The starting design is an 82-residue helical minibinder that rests its third and fourth helices against a surface made mostly of loops. Its target is a 2Fe-2S ferredoxin-type domain-containing protein from the Bacteroidota/Chlorobiota group.

Target sequence: MEHMEQTSQLITRRVKVRLYGQDHEFSVEPDETILAAAQRANLDPPYACQIGACCTCRARLVSGTAIMDEREALSDDEIADGYILTCQAHPTSDDCFADYDQ

Starting binder: SYIVREMREKLEEAADIIREQLKEEGSPVLEENLEEVEEMLENVENLTKFEFIVEFAIIIRRMPRKARKKAFKLLREFTLNN

All structures and binding effects described here are computed, not measured.

Binder helix 3 presents Phe50, Ile53, Ala57 and Arg61, mainly to the target loop running from Tyr47 to Thr56. Helix 4 adds Arg68, Phe72, Leu75, Arg76 and Thr79, which span that loop and an acidic stretch of the target, from Glu70 to Glu78.

## Mutant 1: Arg61→Lys

With Arg61→Lys in helix 3, predicted affinity rises over the starting design, and this mutant becomes the current lead. Lysine keeps arginine's hydrogen bond to the backbone of target Ile51, its contacts with Ile51 and Ala53, and its salt bridge to Glu70. Only the packing against Glu70 disappears, so the contacts do not explain the gain.

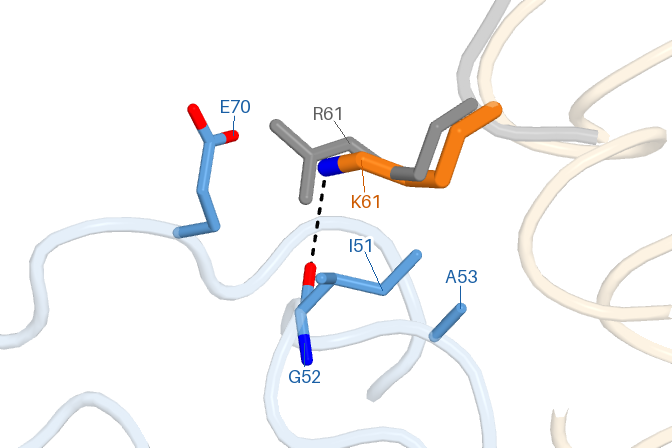
Arg61→Lys, with the old side chain gray, the new one orange, and target Ile51, Gly52, Ala53 and Glu70 blue. In every panel, a dashed line is a polar contact in that particular model; the text goes by what most predictions agree on, which may be fewer bonds.

## Mutant 2: Arg68→Glu

Arg68→Glu in helix 4 is predicted to be severely damaging. Arginine lies against target Glu72 and forms a salt bridge with it, whereas the mutant cannot be placed reliably on the target. The likely cause is that reversing the charge turns attraction into repulsion.

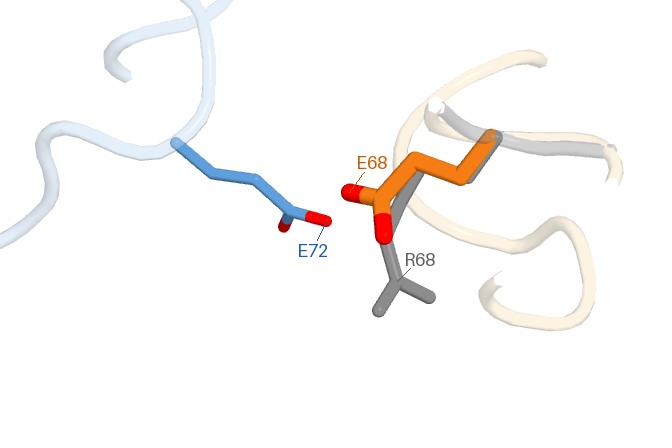
Arg68→Glu beside target Glu72, with the mutant laid onto the earlier design's pose.

## Mutant 3: Thr79→His

Computed binding goes down sharply with Thr79→His, near the end of helix 4. Threonine hydrogen-bonds to the backbone of target Cys54 and touches Thr56. Histidine yields no dependable binding arrangement, perhaps because its ring cannot fit where the small hydroxyl group meets the loop.

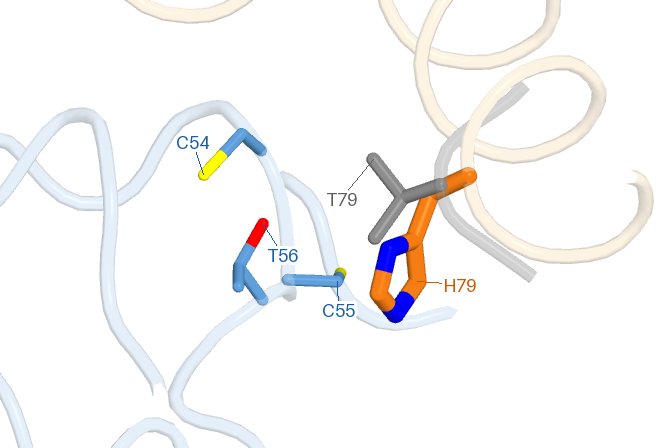
Thr79→His with target Cys54, Cys55 and Thr56.

## Mutant 4: Ile53→Leu

The Ile53→Leu mutant, altered in helix 3, far outperforms the current lead in silico and takes its place. Both side chains contact target Ala48 and Cys54, but elsewhere binder Leu75 now reaches target Ala53, and binder Arg76 reaches target Ser75. Leucine branches farther from the backbone than isoleucine, which may let both helices settle more snugly.

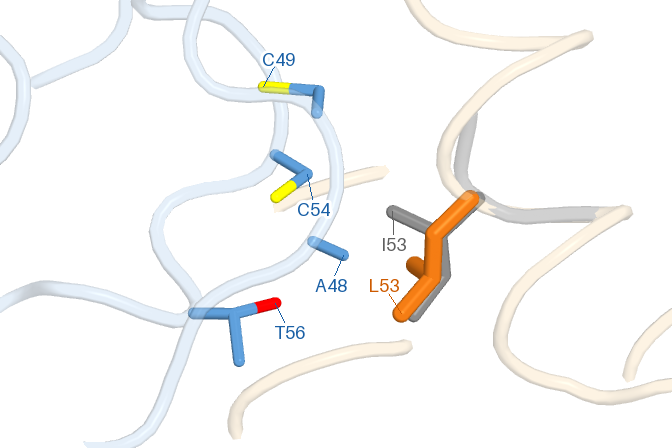
Ile53→Leu among target Ala48, Cys49, Cys54 and Thr56.

## Mutant 5: Leu53→Met

Predicted binding is much weaker after Leu53→Met. Leucine's fit against target Ala48 and Cys54 gives way to an uncertain placement of the binder. Methionine is also hydrophobic, but longer and more flexible. Together with the isoleucine result, this suggests that the site selects for shape as well as hydrophobicity.

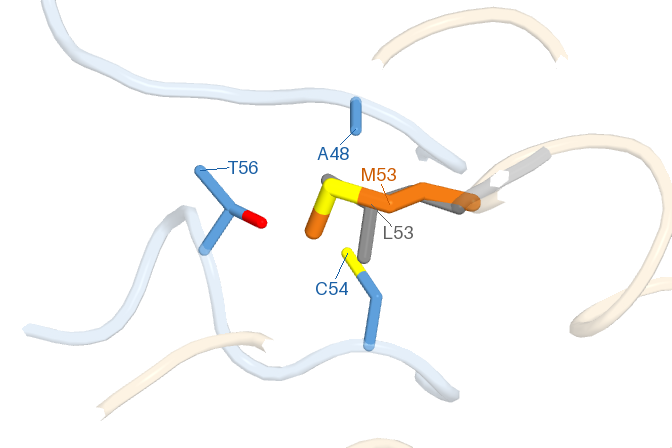
Leu53→Met near target Ala48, Cys54 and Thr56.

## Mutant 6: Leu80→Ala

Leu80→Ala, at the end of helix 4, underperforms in silico. Leucine only grazes target Arg58 and Glu78, and alanine grazes Arg58 alone. Binder Arg76 gains a contact with target Leu74, and binder Thr79 a hydrogen bond to target Arg58, so the contacts offer no clear reason for the decline. Leu80 stays.

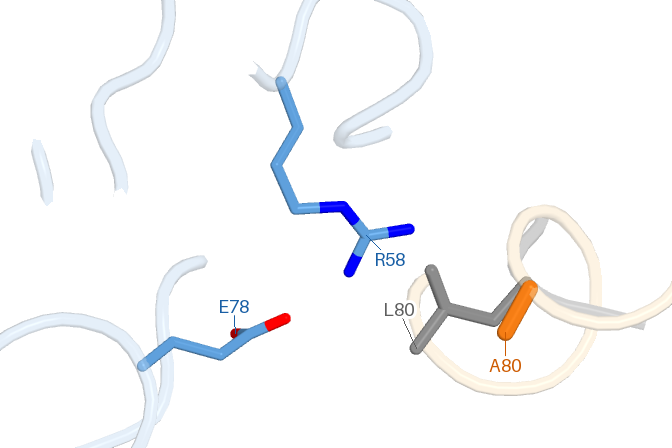
Leu80→Ala beside target Arg58 and Glu78.

## Mutant 7: Phe50→Tyr

Phe50→Tyr in helix 3 is predicted to be tolerated, with essentially no change. Phenylalanine rests on target Tyr47 and Ala48, while tyrosine keeps only the Ala48 contact. The site seems to allow some variation in its aromatic ring, but the current lead retains phenylalanine.

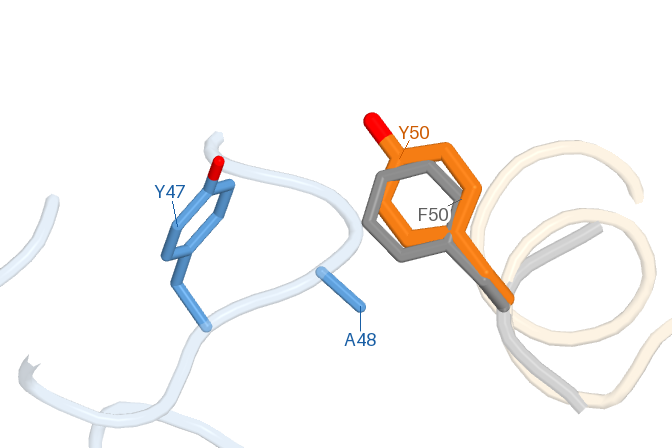
Phe50→Tyr with target Tyr47 and Ala48.

## Mutant 8: Arg76→Tyr

Predicted affinity falls steeply with Arg76→Tyr in helix 4. In the current lead, arginine hydrogen-bonds to the backbone of target Ala73, touches Ser75 and forms a salt bridge with Glu78. The mutant has no convincing bound model, plausibly because a rigid, neutral ring can supply neither arginine's charge nor its flexible reach.

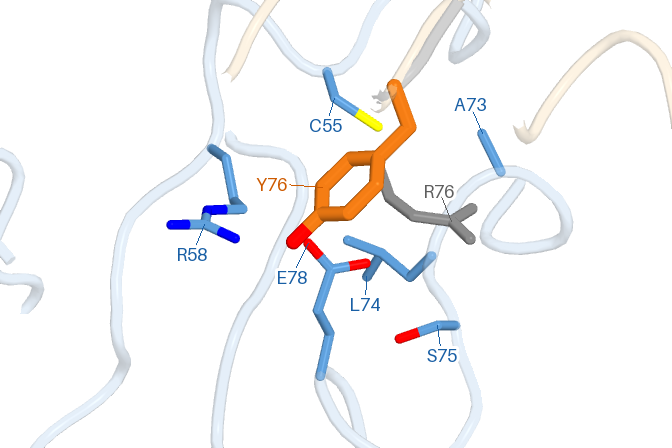
Arg76→Tyr laid onto the earlier design's pose, among target residues including Ala73, Ser75 and Glu78.

## Mutant 9: Lys61→Trp

Lys61→Trp leaves computed binding about level, so lysine is retained. Tryptophan preserves the backbone hydrogen bond and packing at target Ile51, loses the Ala53 contact, and leans against Glu70 instead of forming a salt bridge. Its broad ring may compensate for the missing charge, which appears dispensable here.

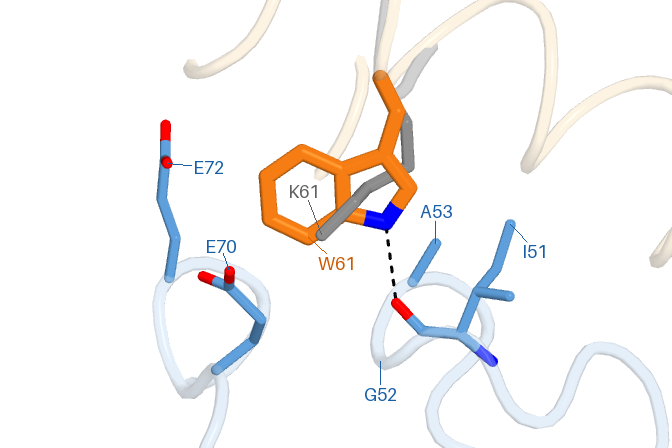
Lys61→Trp with target Ile51, Gly52, Ala53, Glu70 and Glu72.

## Mutant 10: Ala57→Val

The helix 3 replacement Ala57→Val underperforms badly in silico. Alanine's methyl group nestles against target Cys49 and Ile51, and with valine the binder's position becomes uncertain. Two extra methyl groups probably crowd a spot where helix and loop approach closely.

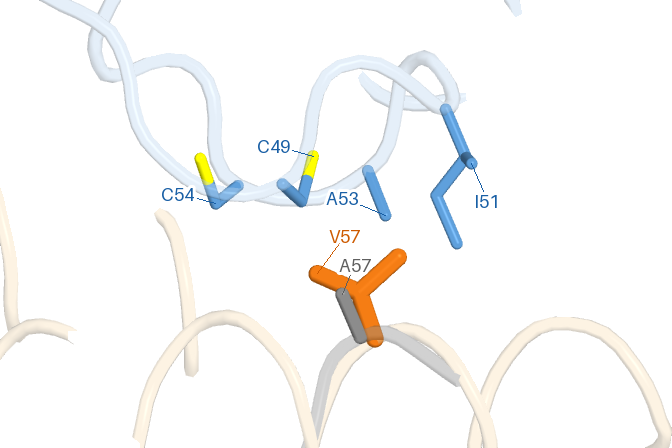
Ala57→Val laid onto the earlier design's pose, beside target Cys49, Ile51, Ala53 and Cys54.

## Mutant 11: Thr79→Val

Thr79→Val makes predicted binding far weaker. The hydrogen bond to the backbone of target Cys54 vanishes, and valine only brushes Cys54, Cys55 and Thr56. Binder Leu53 also loses target Cys54, while binder Arg76 loses its hydrogen bond to target Ala73 and its contact with Ser75. Valine is nearly threonine's shape, with a methyl replacing the hydroxyl, so that hydroxyl probably anchors the surrounding interface.

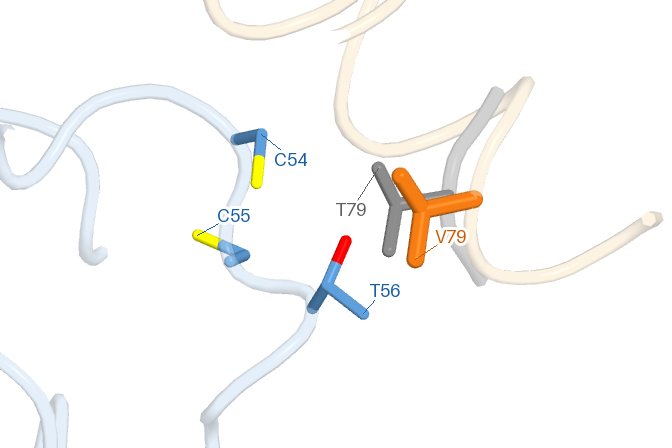
Thr79→Val next to target Cys54, Cys55 and Thr56.

## Mutant 12: Leu75→Lys

A large fall in predicted affinity follows Leu75→Lys in helix 4. Leucine covers target Ala53 and Cys54, but the lysine mutant gives no trustworthy complex. Burying a charge without a partner is costly, which may be why this largely nonpolar patch disfavors lysine.

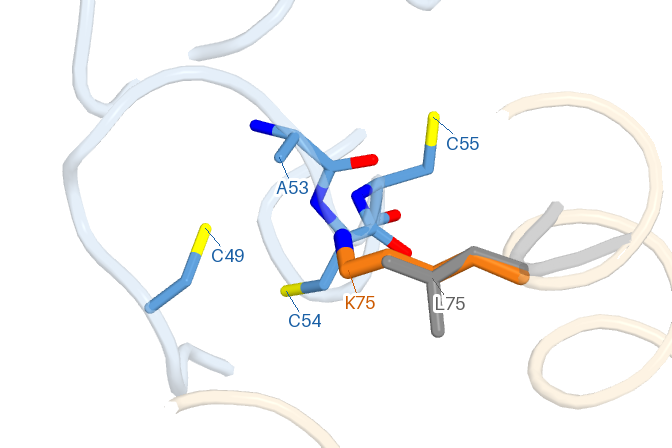
Leu75→Lys laid onto the earlier design's pose, with target Cys49, Ala53, Cys54 and Cys55.

## Mutant 13: Leu80→Phe

Predicted binding is about the same with Leu80→Phe, and the replacement is not carried forward. Leucine's faint contacts with target Arg58 and Glu78 become a faint contact with Arg58 alone. Since alanine fares worse than either, hydrophobic bulk may help here, perhaps by supporting the binder's own fold.

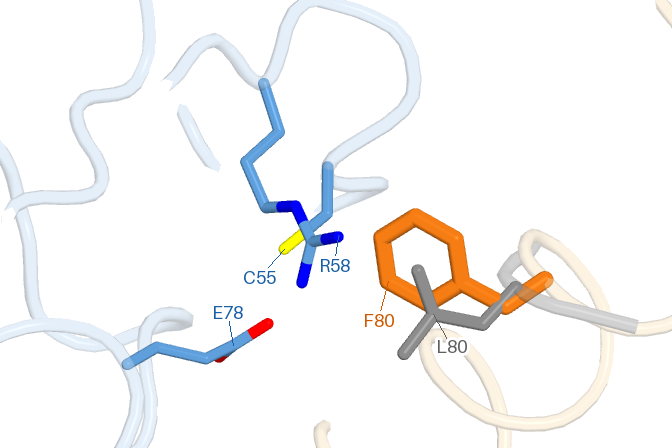
Leu80→Phe near target Cys55, Arg58 and Glu78.

## Mutant 14: Ala57→Gly

With Ala57→Gly, computed binding goes down. Alanine's packing against target Cys49 and Ile51 gives way to glancing contacts with Ile51 and Ala53. Glycine probably leaves a gap and may loosen the helix, although too little side chain costs less here than valine's extra bulk.

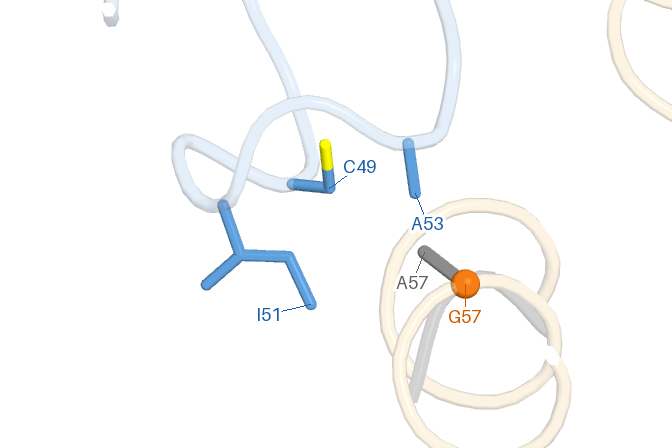
Ala57→Gly with target Cys49, Ile51 and Ala53.

## Mutant 15: Phe72→Leu

Phe72→Leu in helix 4 is predicted to be advantageous, and the mutant becomes the current lead. Both side chains contact target Ala53, Glu72 and Ala73. Binder Arg76 gains packing against target Glu78 and nears the like-charged Arg58, while losing its Ala73 hydrogen bond and Ser75 contact. Binder Lys61 loses its hydrogen bond to target Ile51. The smaller leucine may fit better, but these mixed changes do not establish why.

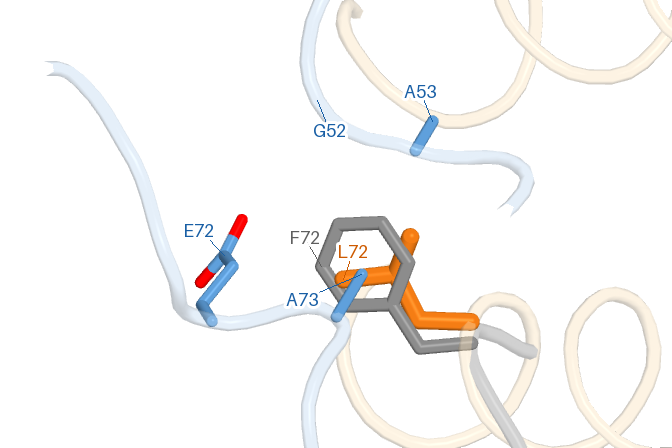
Phe72→Leu among target Gly52, Ala53, Glu72 and Ala73.

## Mutant 16: Leu72→Val

Leu72→Val greatly underperforms the current lead in silico. Valine keeps the contact with target Ala73 but loses Ala53 and Glu72. Binder Val54 also parts from target Ala48, and binder Arg76 no longer presses against target Glu78 or sits near Arg58. Valine seems too short to bridge the two target loops as leucine and phenylalanine do.

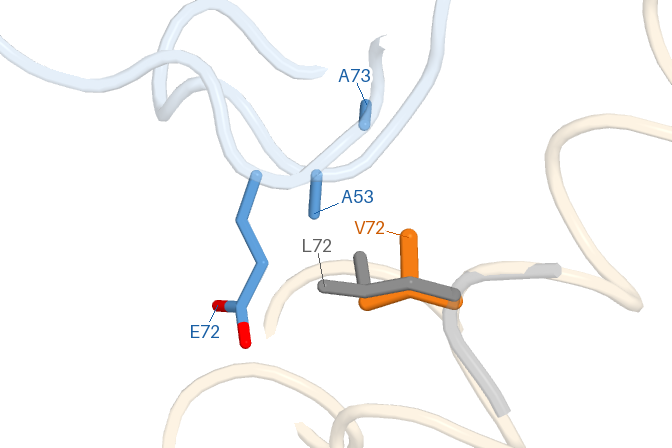
Leu72→Val beside target Ala53, Glu72 and Ala73.

## What the predictions favor

The best design of the series is mutant 15, which carries Ile53→Leu, Arg61→Lys and Phe72→Leu. Its predicted binding is far stronger than the starting design's, and its interface is modelled with confidence.

Final binder: SYIVREMREKLEEAADIIREQLKEEGSPVLEENLEEVEEMLENVENLTKFEFLVEFAIIIKRMPRKARKKALKLLREFTLNN

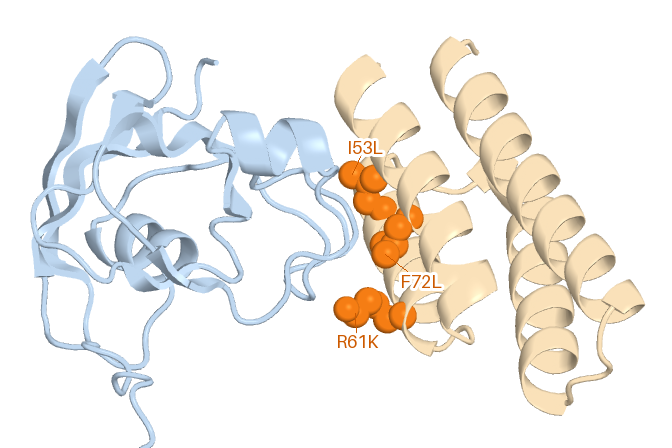
The final complex, with the target pale blue, the binder pale orange and side chains that differ from the start as orange spheres.

Against the target's cysteine-rich loop, the predictions favor precisely sized nonpolar side chains. Binder position 53 prefers leucine by a wide margin over isoleucine or methionine, and position 57 prefers alanine to glycine and especially valine. Position 72 does best with leucine, less well with phenylalanine and poorly with valine, while position 75 favors leucine over a charged lysine.

Around that core, the predictions favor threonine at binder position 79, hydrogen-bonded to the backbone of target Cys54, and arginines at 68 and 76, paired with target Glu72 and Glu78. Other binder positions allow more freedom: 61 takes lysine or tryptophan, with lysine ahead of arginine, 50 takes phenylalanine or tyrosine, and 80 takes leucine or phenylalanine in preference to alanine. The changes to avoid, by these predictions, are crowding or hollowing out the core, burying a charge in it, removing the Thr79 hydroxyl, and giving up either salt bridge on helix 4.